Interviewer: An asparagine on a helix of our target, a tail assembly chaperone from unclassified Queuovirinae, meets two loops of the starting nanobody at once.

The target sequence: MDMTKFYTRDSAEKGIKLPLILPNGEKTDEYLVVLGVDSDTFRKANTVAIRSSANVRMTMPKATEEELAAAQDEIELELIATLVTDWSFETECTKANVIEFLRNAPQLRDAVNIKAASRAAFFEKGATN

The starting nanobody: DVQLVESGGGLVQAGGSLRVSCAASGRTSRLYVMGWFRQAPGKEREFVAAIILYDDSTYYADSVKGRFTISRDSAKNTVYLQMNSLKPEDTAVYYCAAGVISLGSLALEAKNYWYWGQGTQVTVSS

A model of the two together, with the target as the first chain:
């Protein structure tokens, strides 16, 4: 068996479509393009996010505990948003727009998080996108 | 923020069993994975087991498969590591860790975990 059949990095970097469902369960034609956790893009972002998270208290010495928690959540959101590289919406898919979208659609933030770890989905879908 | 507190460590004879626990408090709704790592004196921290909080899928280091079981009580935000058939080489400080990304097989790598407990000592005598 060809050893390249076990490769996941390129498929994870291409990403796969995540179909979007409204909160009431209604299916739509909308989708996000989501990277896999094996992608170089995600792995680099994750390293940066972990360092930022470890230093948040030091960079905000006068912040309340509530403000520190909000800063942590923002670092997490920014990391999750890195996973979304395209979408079906007419709005341009920029990092800022993805962050705002996921902030206001926490169920989709969760869906992106879970989908990115589903290696099997990227193995086949990444090859045919 | 998130705090992790381990408990249940101690001294046990080879072949014996021990259960360690990790209680998570604070912003726990954002945790997607919890795991156990261990560090013996003079060695690097190594992966032991992890559980994905979304679907309870589990991962184990080859050295503990069939002997250790990771589980959780979602009502109490607590993760357990049941350690059976203990060997002297299992002696280590056991650390609880938690992550904010559903990691899949990346759960084996310590660098991907955001939060860490203080550790609990497990000593297996021969």
């Amino acid at each position: 068996m060809d050893m390249t059949k076990f490769y996941t990095r390129d498929s994870a970097e291409k990403g796969i479509k995540l179909p979007l469902i409204l909160p009431n369960g209604e299916k739509t034609d909308e989708y996000l393009v989501v990277l896999g956790v094996d992608s170089d893009t995600f792995r680099k972002a994750n390293t940066v996010a972990i360092r930022s998270s470890a230093n948040v208290r030091m960079t905000m010495p006068k912040a309340t505990e509530e403000e520190l928690a909000a800063a942590q959540d923002e670092i997490e959101l920014e990391l999750i948003a890195t996973l979304v590289t395209d979408w079906s919406f007419e709005t341009e898919c920029t990092k800022a727009n993805v962050i705002e979208f996921l902030r206001n659609a926490p169920q989709l933030r969760d869906a992106v998080n879970i989908k990115a770890a589903s290696r099997a989905a990227f193995f086949e879908k990444g090859a045919t996108n | 923020d998130v705090q992790l507190v381990e408990s249940g460590g101690g001294l046990v004879q080879a072949g014996g069993s021990l259960r360690v626990s990790c209680a998570a408090s604070g912003r726990t709704s954002r945790l997607y994975v919890m795991g156990w790592f261990r560090q013996a004196p003079g060695k690097e921290r190594e992966f032991v087991a992890a559980i994905i909080l979304y679907d309870d899928s589990t991962y184990y280091a080859d050295s503990v498969k069939g002997r250790f079981t990771i589980s959780r009580d979602s009502a109490k935000n607590t993760v357990y590591l049941q350690m059976n058939s203990l060997k002297p080489e299992d002696t280590a400080v056991y650390y609880c860790a938690a992550g904010v990304i559903s990691l899949g097989s990346l759960a084996l790598e310590a660098k991907n975990y955001w939060y860490w407990g203080q550790g609990t000592q497990v000593t297996v005598s021969s």

How do they fit together?

Designer: That asparagine, N113, touches the binder's CDR1 and forms backbone hydrogen bonds with CDR3. CDR3 also covers hydrophobic target residues, including F42, I50 and L79, while CDR1 faces the acidic D73 and E76. Every structure and outcome here is computed, not measured. Numbering runs sequentially along each chain, without an antibody scheme.

Interviewer: Any binding benefit from Y54M with W114H?

Designer: None, the pair is a large predicted liability, with no reliable bound pose. In the starting binder, CDR2's Y54 touches target I114, and CDR3's W114 lies against target A49, I50, S53, I75, E76 and L79. A smaller, more polar histidine probably fills that patch poorly, though neither mutation is isolated.

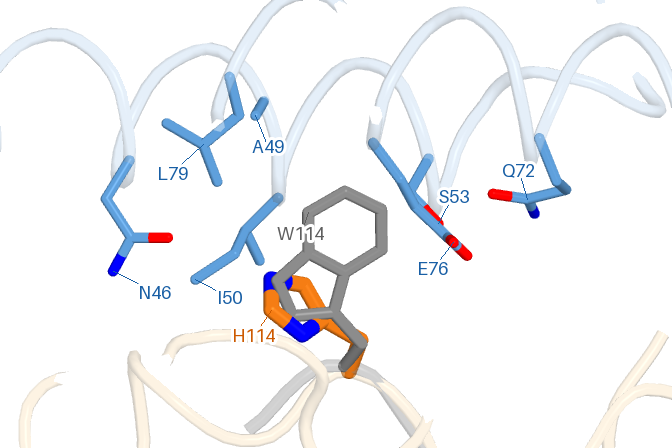
W114H laid onto the earlier pose near target I50, E76 and L79, with the old side chain gray, the new one orange and target residues blue. Throughout, dashed lines are the polar contacts of just the one model drawn; only those that persist from model to model count as bonds in the text.

Interviewer: With Y54R and S102E, does the binder become less sticky?

Designer: No, it's predicted to be about equally sticky. Arginine still touches target I114, plausibly through its hydrocarbon stem. In CDR3, glutamate keeps the backbone bond to target N113 and reaches A117, while binder Y115 loses its hydrogen bond to target E76. Neither mutation is kept.

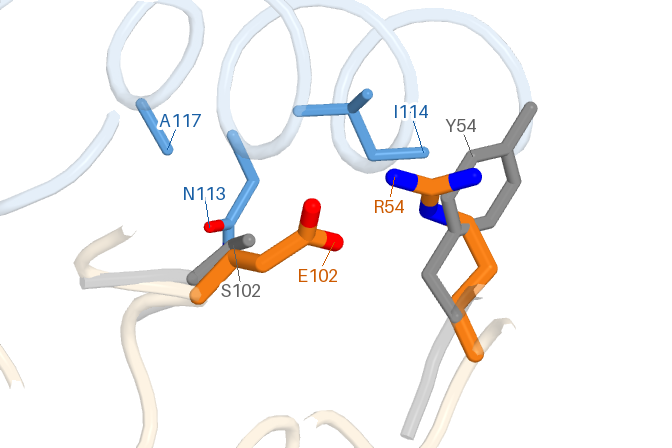
S102E and Y54R beside target N113, I114 and A117.

Interviewer: Would S102I with E109F be a step backward?

Designer: Yes, predicted binding worsens, and the pose becomes uncertain. Phenylalanine cannot replace the salt bridge from CDR3's E109 to target R43, although isoleucine may share the blame.

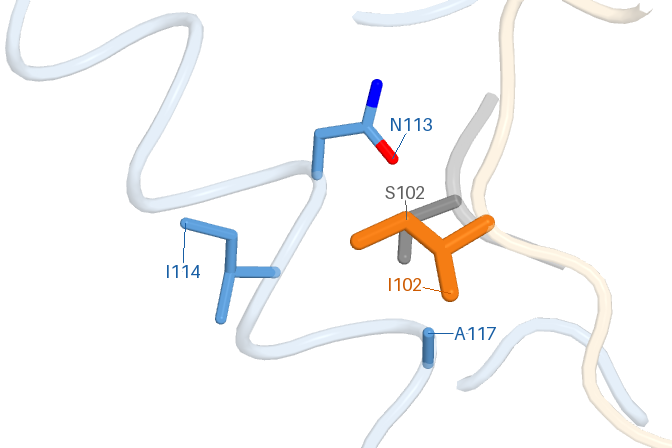
S102I beside target N113, I114 and A117.

Interviewer: Could R27G with W114S give a tighter hold?

Designer: No, the modelled hold is far looser, with no dependable placement. Glycine removes the CDR1 side chain that forms salt bridges with target D73 and E76, and serine removes tryptophan's broad packing surface. Either loss could matter, and the starting sequence remains the working design.

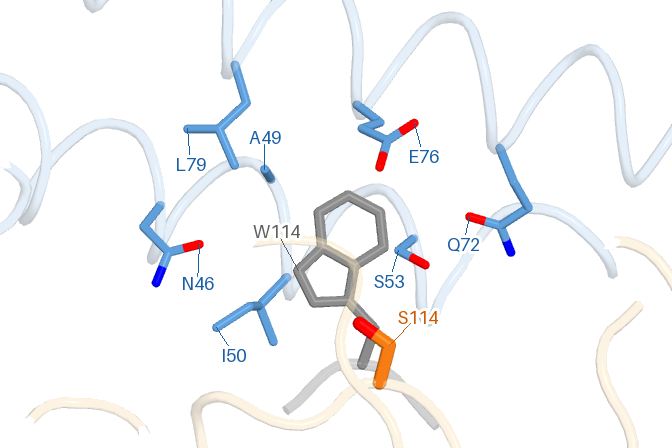
W114S facing target I50, S53, E76 and L79.

Interviewer: Any benefit from R30S with K111E?

Designer: Yes, a predicted benefit, and this candidate becomes the working design. CDR1's R30 pairs with target D73 but also sits against the positive target R109, whereas serine just grazes target E76. Relieving that repulsion may outweigh the lost salt bridge. CDR3 position 111 only brushes target I50 either way, but its charge reversal could contribute.

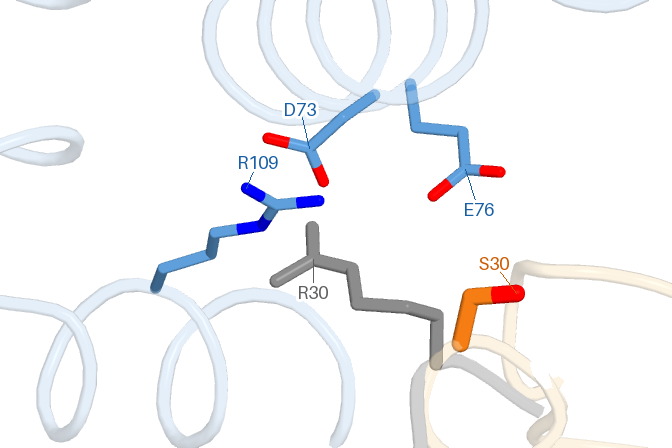
R30S near target D73, E76 and R109.

Interviewer: Does Y32F make the binder less sticky?

Designer: No, it's predicted to be stickier, and the mutation is kept. This CDR1 tyrosine hydrogen-bonds to target D110 and rests against N113, while phenylalanine packs against both. Only the hydroxyl goes, which suggests its bond doesn't repay the cost of taking a polar group out of water.

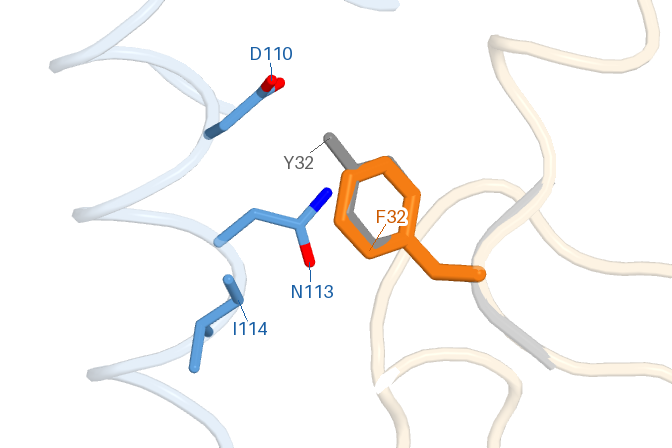
Y32F beside target D110, N113 and I114.

Interviewer: Would L108R with Y113M set the binder back?

Designer: No, it's a predicted step forward, and both CDR3 mutations stay. Position 108 has no lasting target contact before or after, and position 113 only skims target I50. Binder L103 now meets target F42, so the loop may settle differently, but the mutated residues' own contacts don't explain the gain.

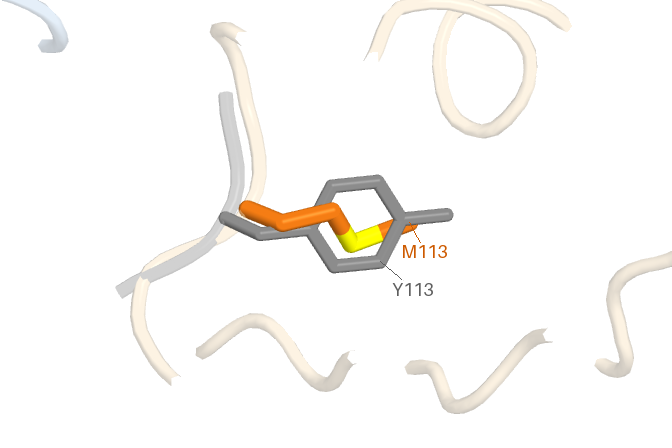
Y113M, with no target residue close enough to draw.

Interviewer: Could A107V with A110P tighten the hold?

Designer: No, the computed hold stays similar. Neither CDR3 position steadily engages the target in either form, and the working design is unchanged.

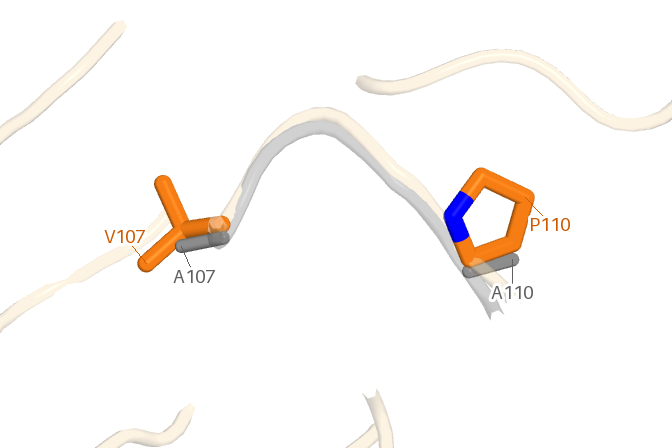
A107V and A110P, with no target residue close enough to draw.

Interviewer: Any benefit from F32I with Y115R?

Designer: None, they're a large predicted liability, leaving no trustworthy pose. In the working design, F32 lies against target D110, N113 and I114, and CDR3's Y115 hydrogen-bonds to target Q72. Branched isoleucine may fit poorly where a flat ring sits, but arginine's effect can't be separated out.

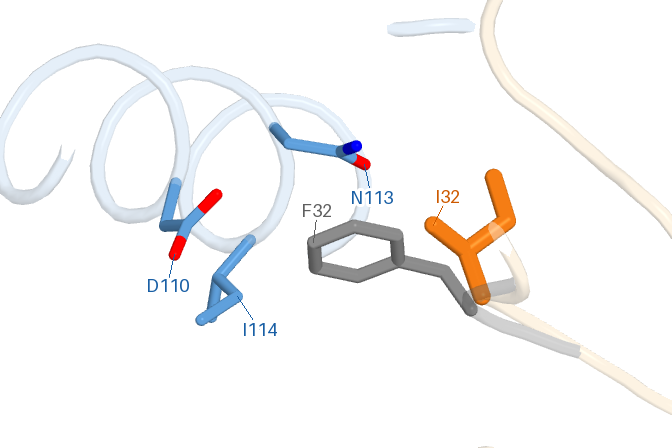
F32I laid onto the earlier pose beside target D110, N113 and I114.

Interviewer: With G99A and A110P, is the binder less sticky?

Designer: No, it's predicted to be stickier, and both join the working design. Neither CDR3 position makes steady target contact before or after, so contacts offer no explanation. Both mutations restrict backbone freedom and might stabilize the loop's binding shape. Proline brings no gain alongside A107V, which hints at G99A or the combination without proving it.

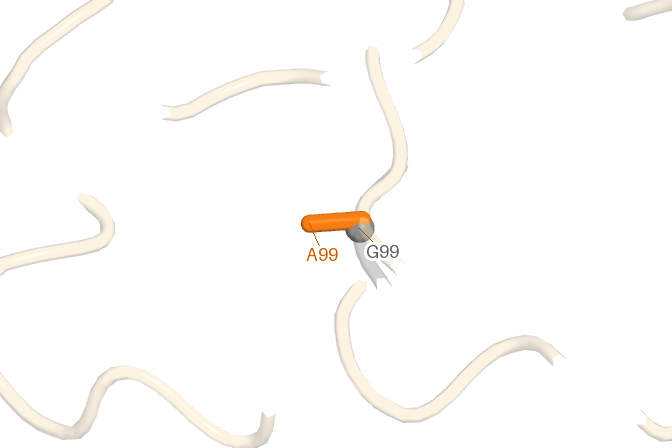
G99A, with no target residue close enough to draw.

Interviewer: Would E111L with M113Y be a step backward?

Designer: Yes, modelled binding worsens. Both positions still only graze target I50. Elsewhere, binder N112 gains a hydrogen bond to target N46, but F32 loses its packing with target D110 and I114, and L103 leaves target F42. The cost may therefore be indirect, and the working design keeps E111 and M113.

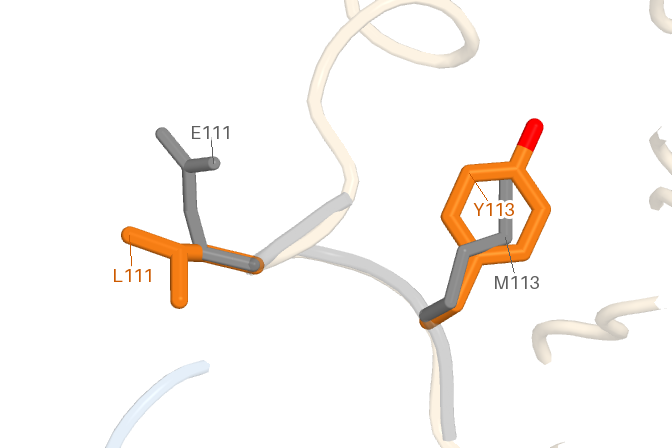
E111L and M113Y, with no target residue close enough to draw.

Interviewer: Could L106H give a tighter hold?

Designer: No, the expected hold is similar, so leucine stays. Histidine preserves this CDR3 position's contact with target V37 and adds hydrogen bonds to D38 and R43. Those may merely replace bonds to water. The binder's framework residue D1 also comes near the like-charged target E76.

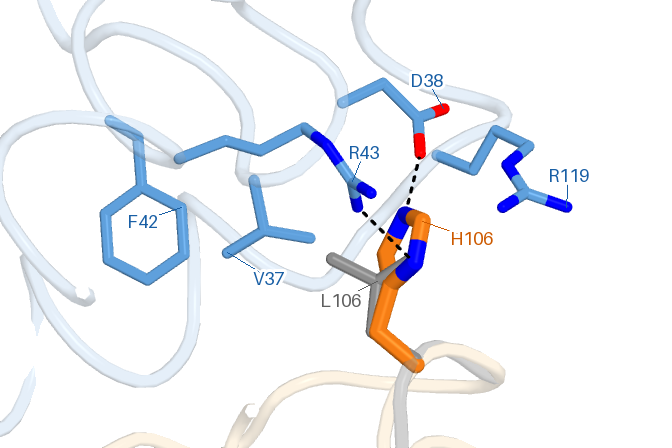
L106H among target V37, D38, F42 and R43.

Interviewer: Any benefit from L106M with Y115T?

Designer: No predicted benefit and no harm, so neither is kept. Methionine extends the packing from target V37 to D38 and R43. Threonine gives up the bond to target Q72, and binder R27 loses packing against target Q72 and D73. These changes may cancel, or each may matter little.

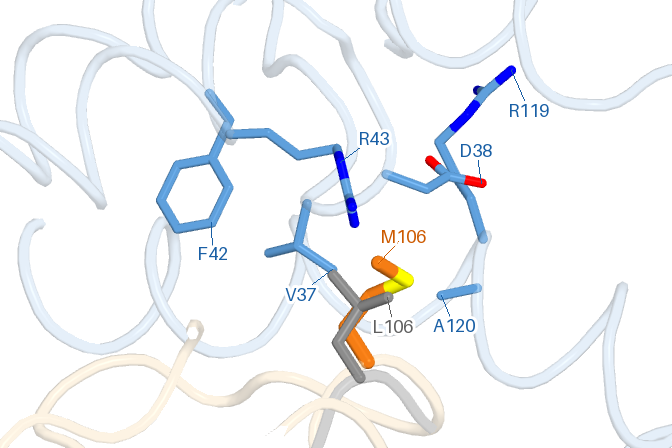
L106M among target V37, D38, F42 and R43.

Interviewer: Do S102D and N112S make the binder less sticky?

Designer: Yes, less sticky by prediction, and the candidate is dropped. Aspartate keeps the backbone bond to target N113 and touches A117, while serine turns a glancing CDR3 contact into a backbone bond with target N46. Binder L106 gains packing too, but V100 loses its bond to target N113, and R27 and F32 each lose some packing. Those losses may outweigh the gains.

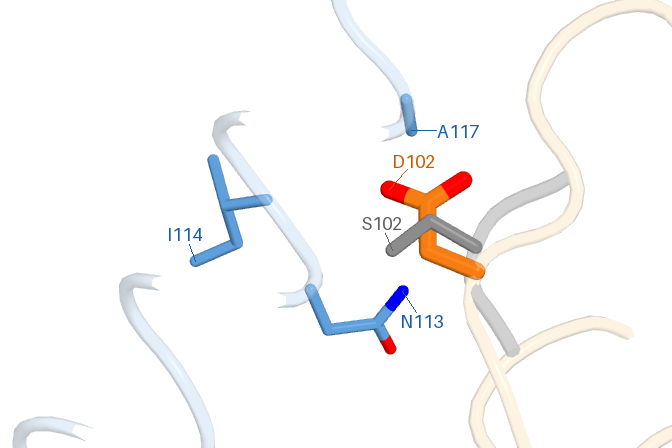
S102D beside target N113, I114 and A117.

Interviewer: Would Y54M with Y115H be a step backward?

Designer: No, the prediction is more like standing still, and neither is adopted. Methionine maintains the contact with target I114, histidine loses the bond to target Q72, and binder R27 stops packing against target D73. Since Y54M is tolerated here, W114H looks the likelier culprit in the first candidate.

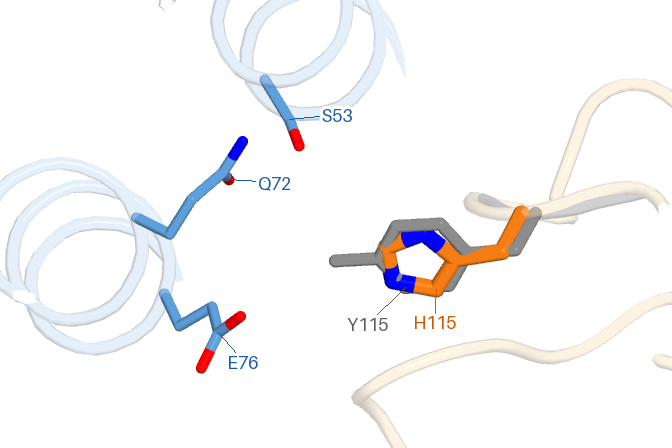
Y115H near target S53, Q72 and E76.

Interviewer: Could Y54S with S102I tighten the hold?

Designer: No, the predicted hold is far looser. Isoleucine keeps the backbone bond and packs against target N113, I114 and A117, and binder S105 and L106 gain contacts. However, serine no longer reaches target I114, and binder F32 loses target D110 and I114. Position 54 may need a long side chain, or isoleucine may displace its neighbours.

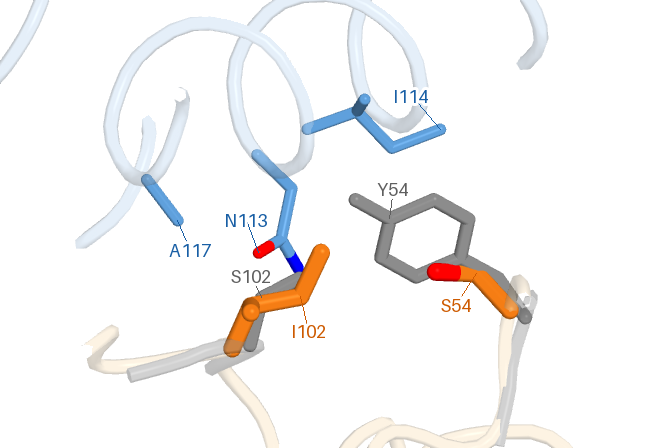
S102I and Y54S near target N113, I114 and A117.

Interviewer: Which design comes out best overall?

Designer: The one carrying R30S, Y32F, G99A, L108R, A110P, K111E and Y113M. It is predicted to bind far better than the start, with a confidently modelled interface.

Its sequence: DVQLVESGGGLVQAGGSLRVSCAASGRTSSLFVMGWFRQAPGKEREFVAAIILYDDSTYYADSVKGRFTISRDSAKNTVYLQMNSLKPEDTAVYYCAAAVISLGSLAREPENMWYWGQGTQVTVSS

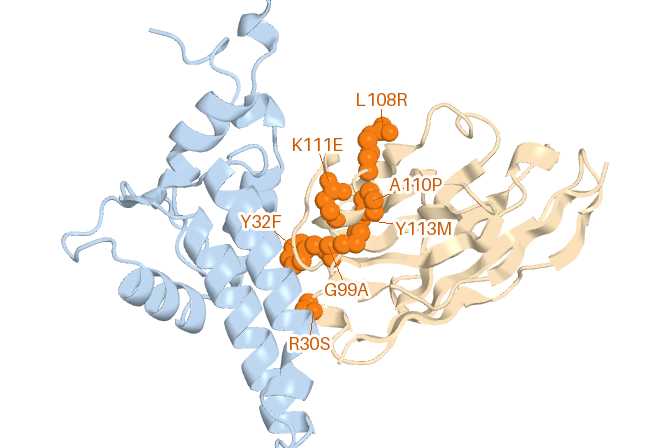
The final complex, with the target pale blue, the binder pale orange and side chains that differ from the start as orange spheres.

Interviewer: What does this target want from a binder?

Designer: The predictions favor a hydrophobic centre, with binder W114 spanning the patch around target I50 and L79, and I101 and L103 against target F42. Around target N113 and I114, they favor phenylalanine at binder position 32, a long or aromatic side chain at 54, and backbone bonds at V100 and S102. The best design also retains salt bridges from R27 to target D73 and E76, and from E109 to target R43.

Gains accompany removing the arginine beside target R109 and changing CDR3 residues that hardly meet the target, though those mutations come in pairs. Binder positions 106 and 115 tolerate some variety, and extra contacts at 106 bring no predicted gain. With the same caution about pairs, the predictions argue against shrinking W114, losing the ring at 32, removing the retained salt bridges, shortening 54 to serine, or placing isoleucine or aspartate at 102.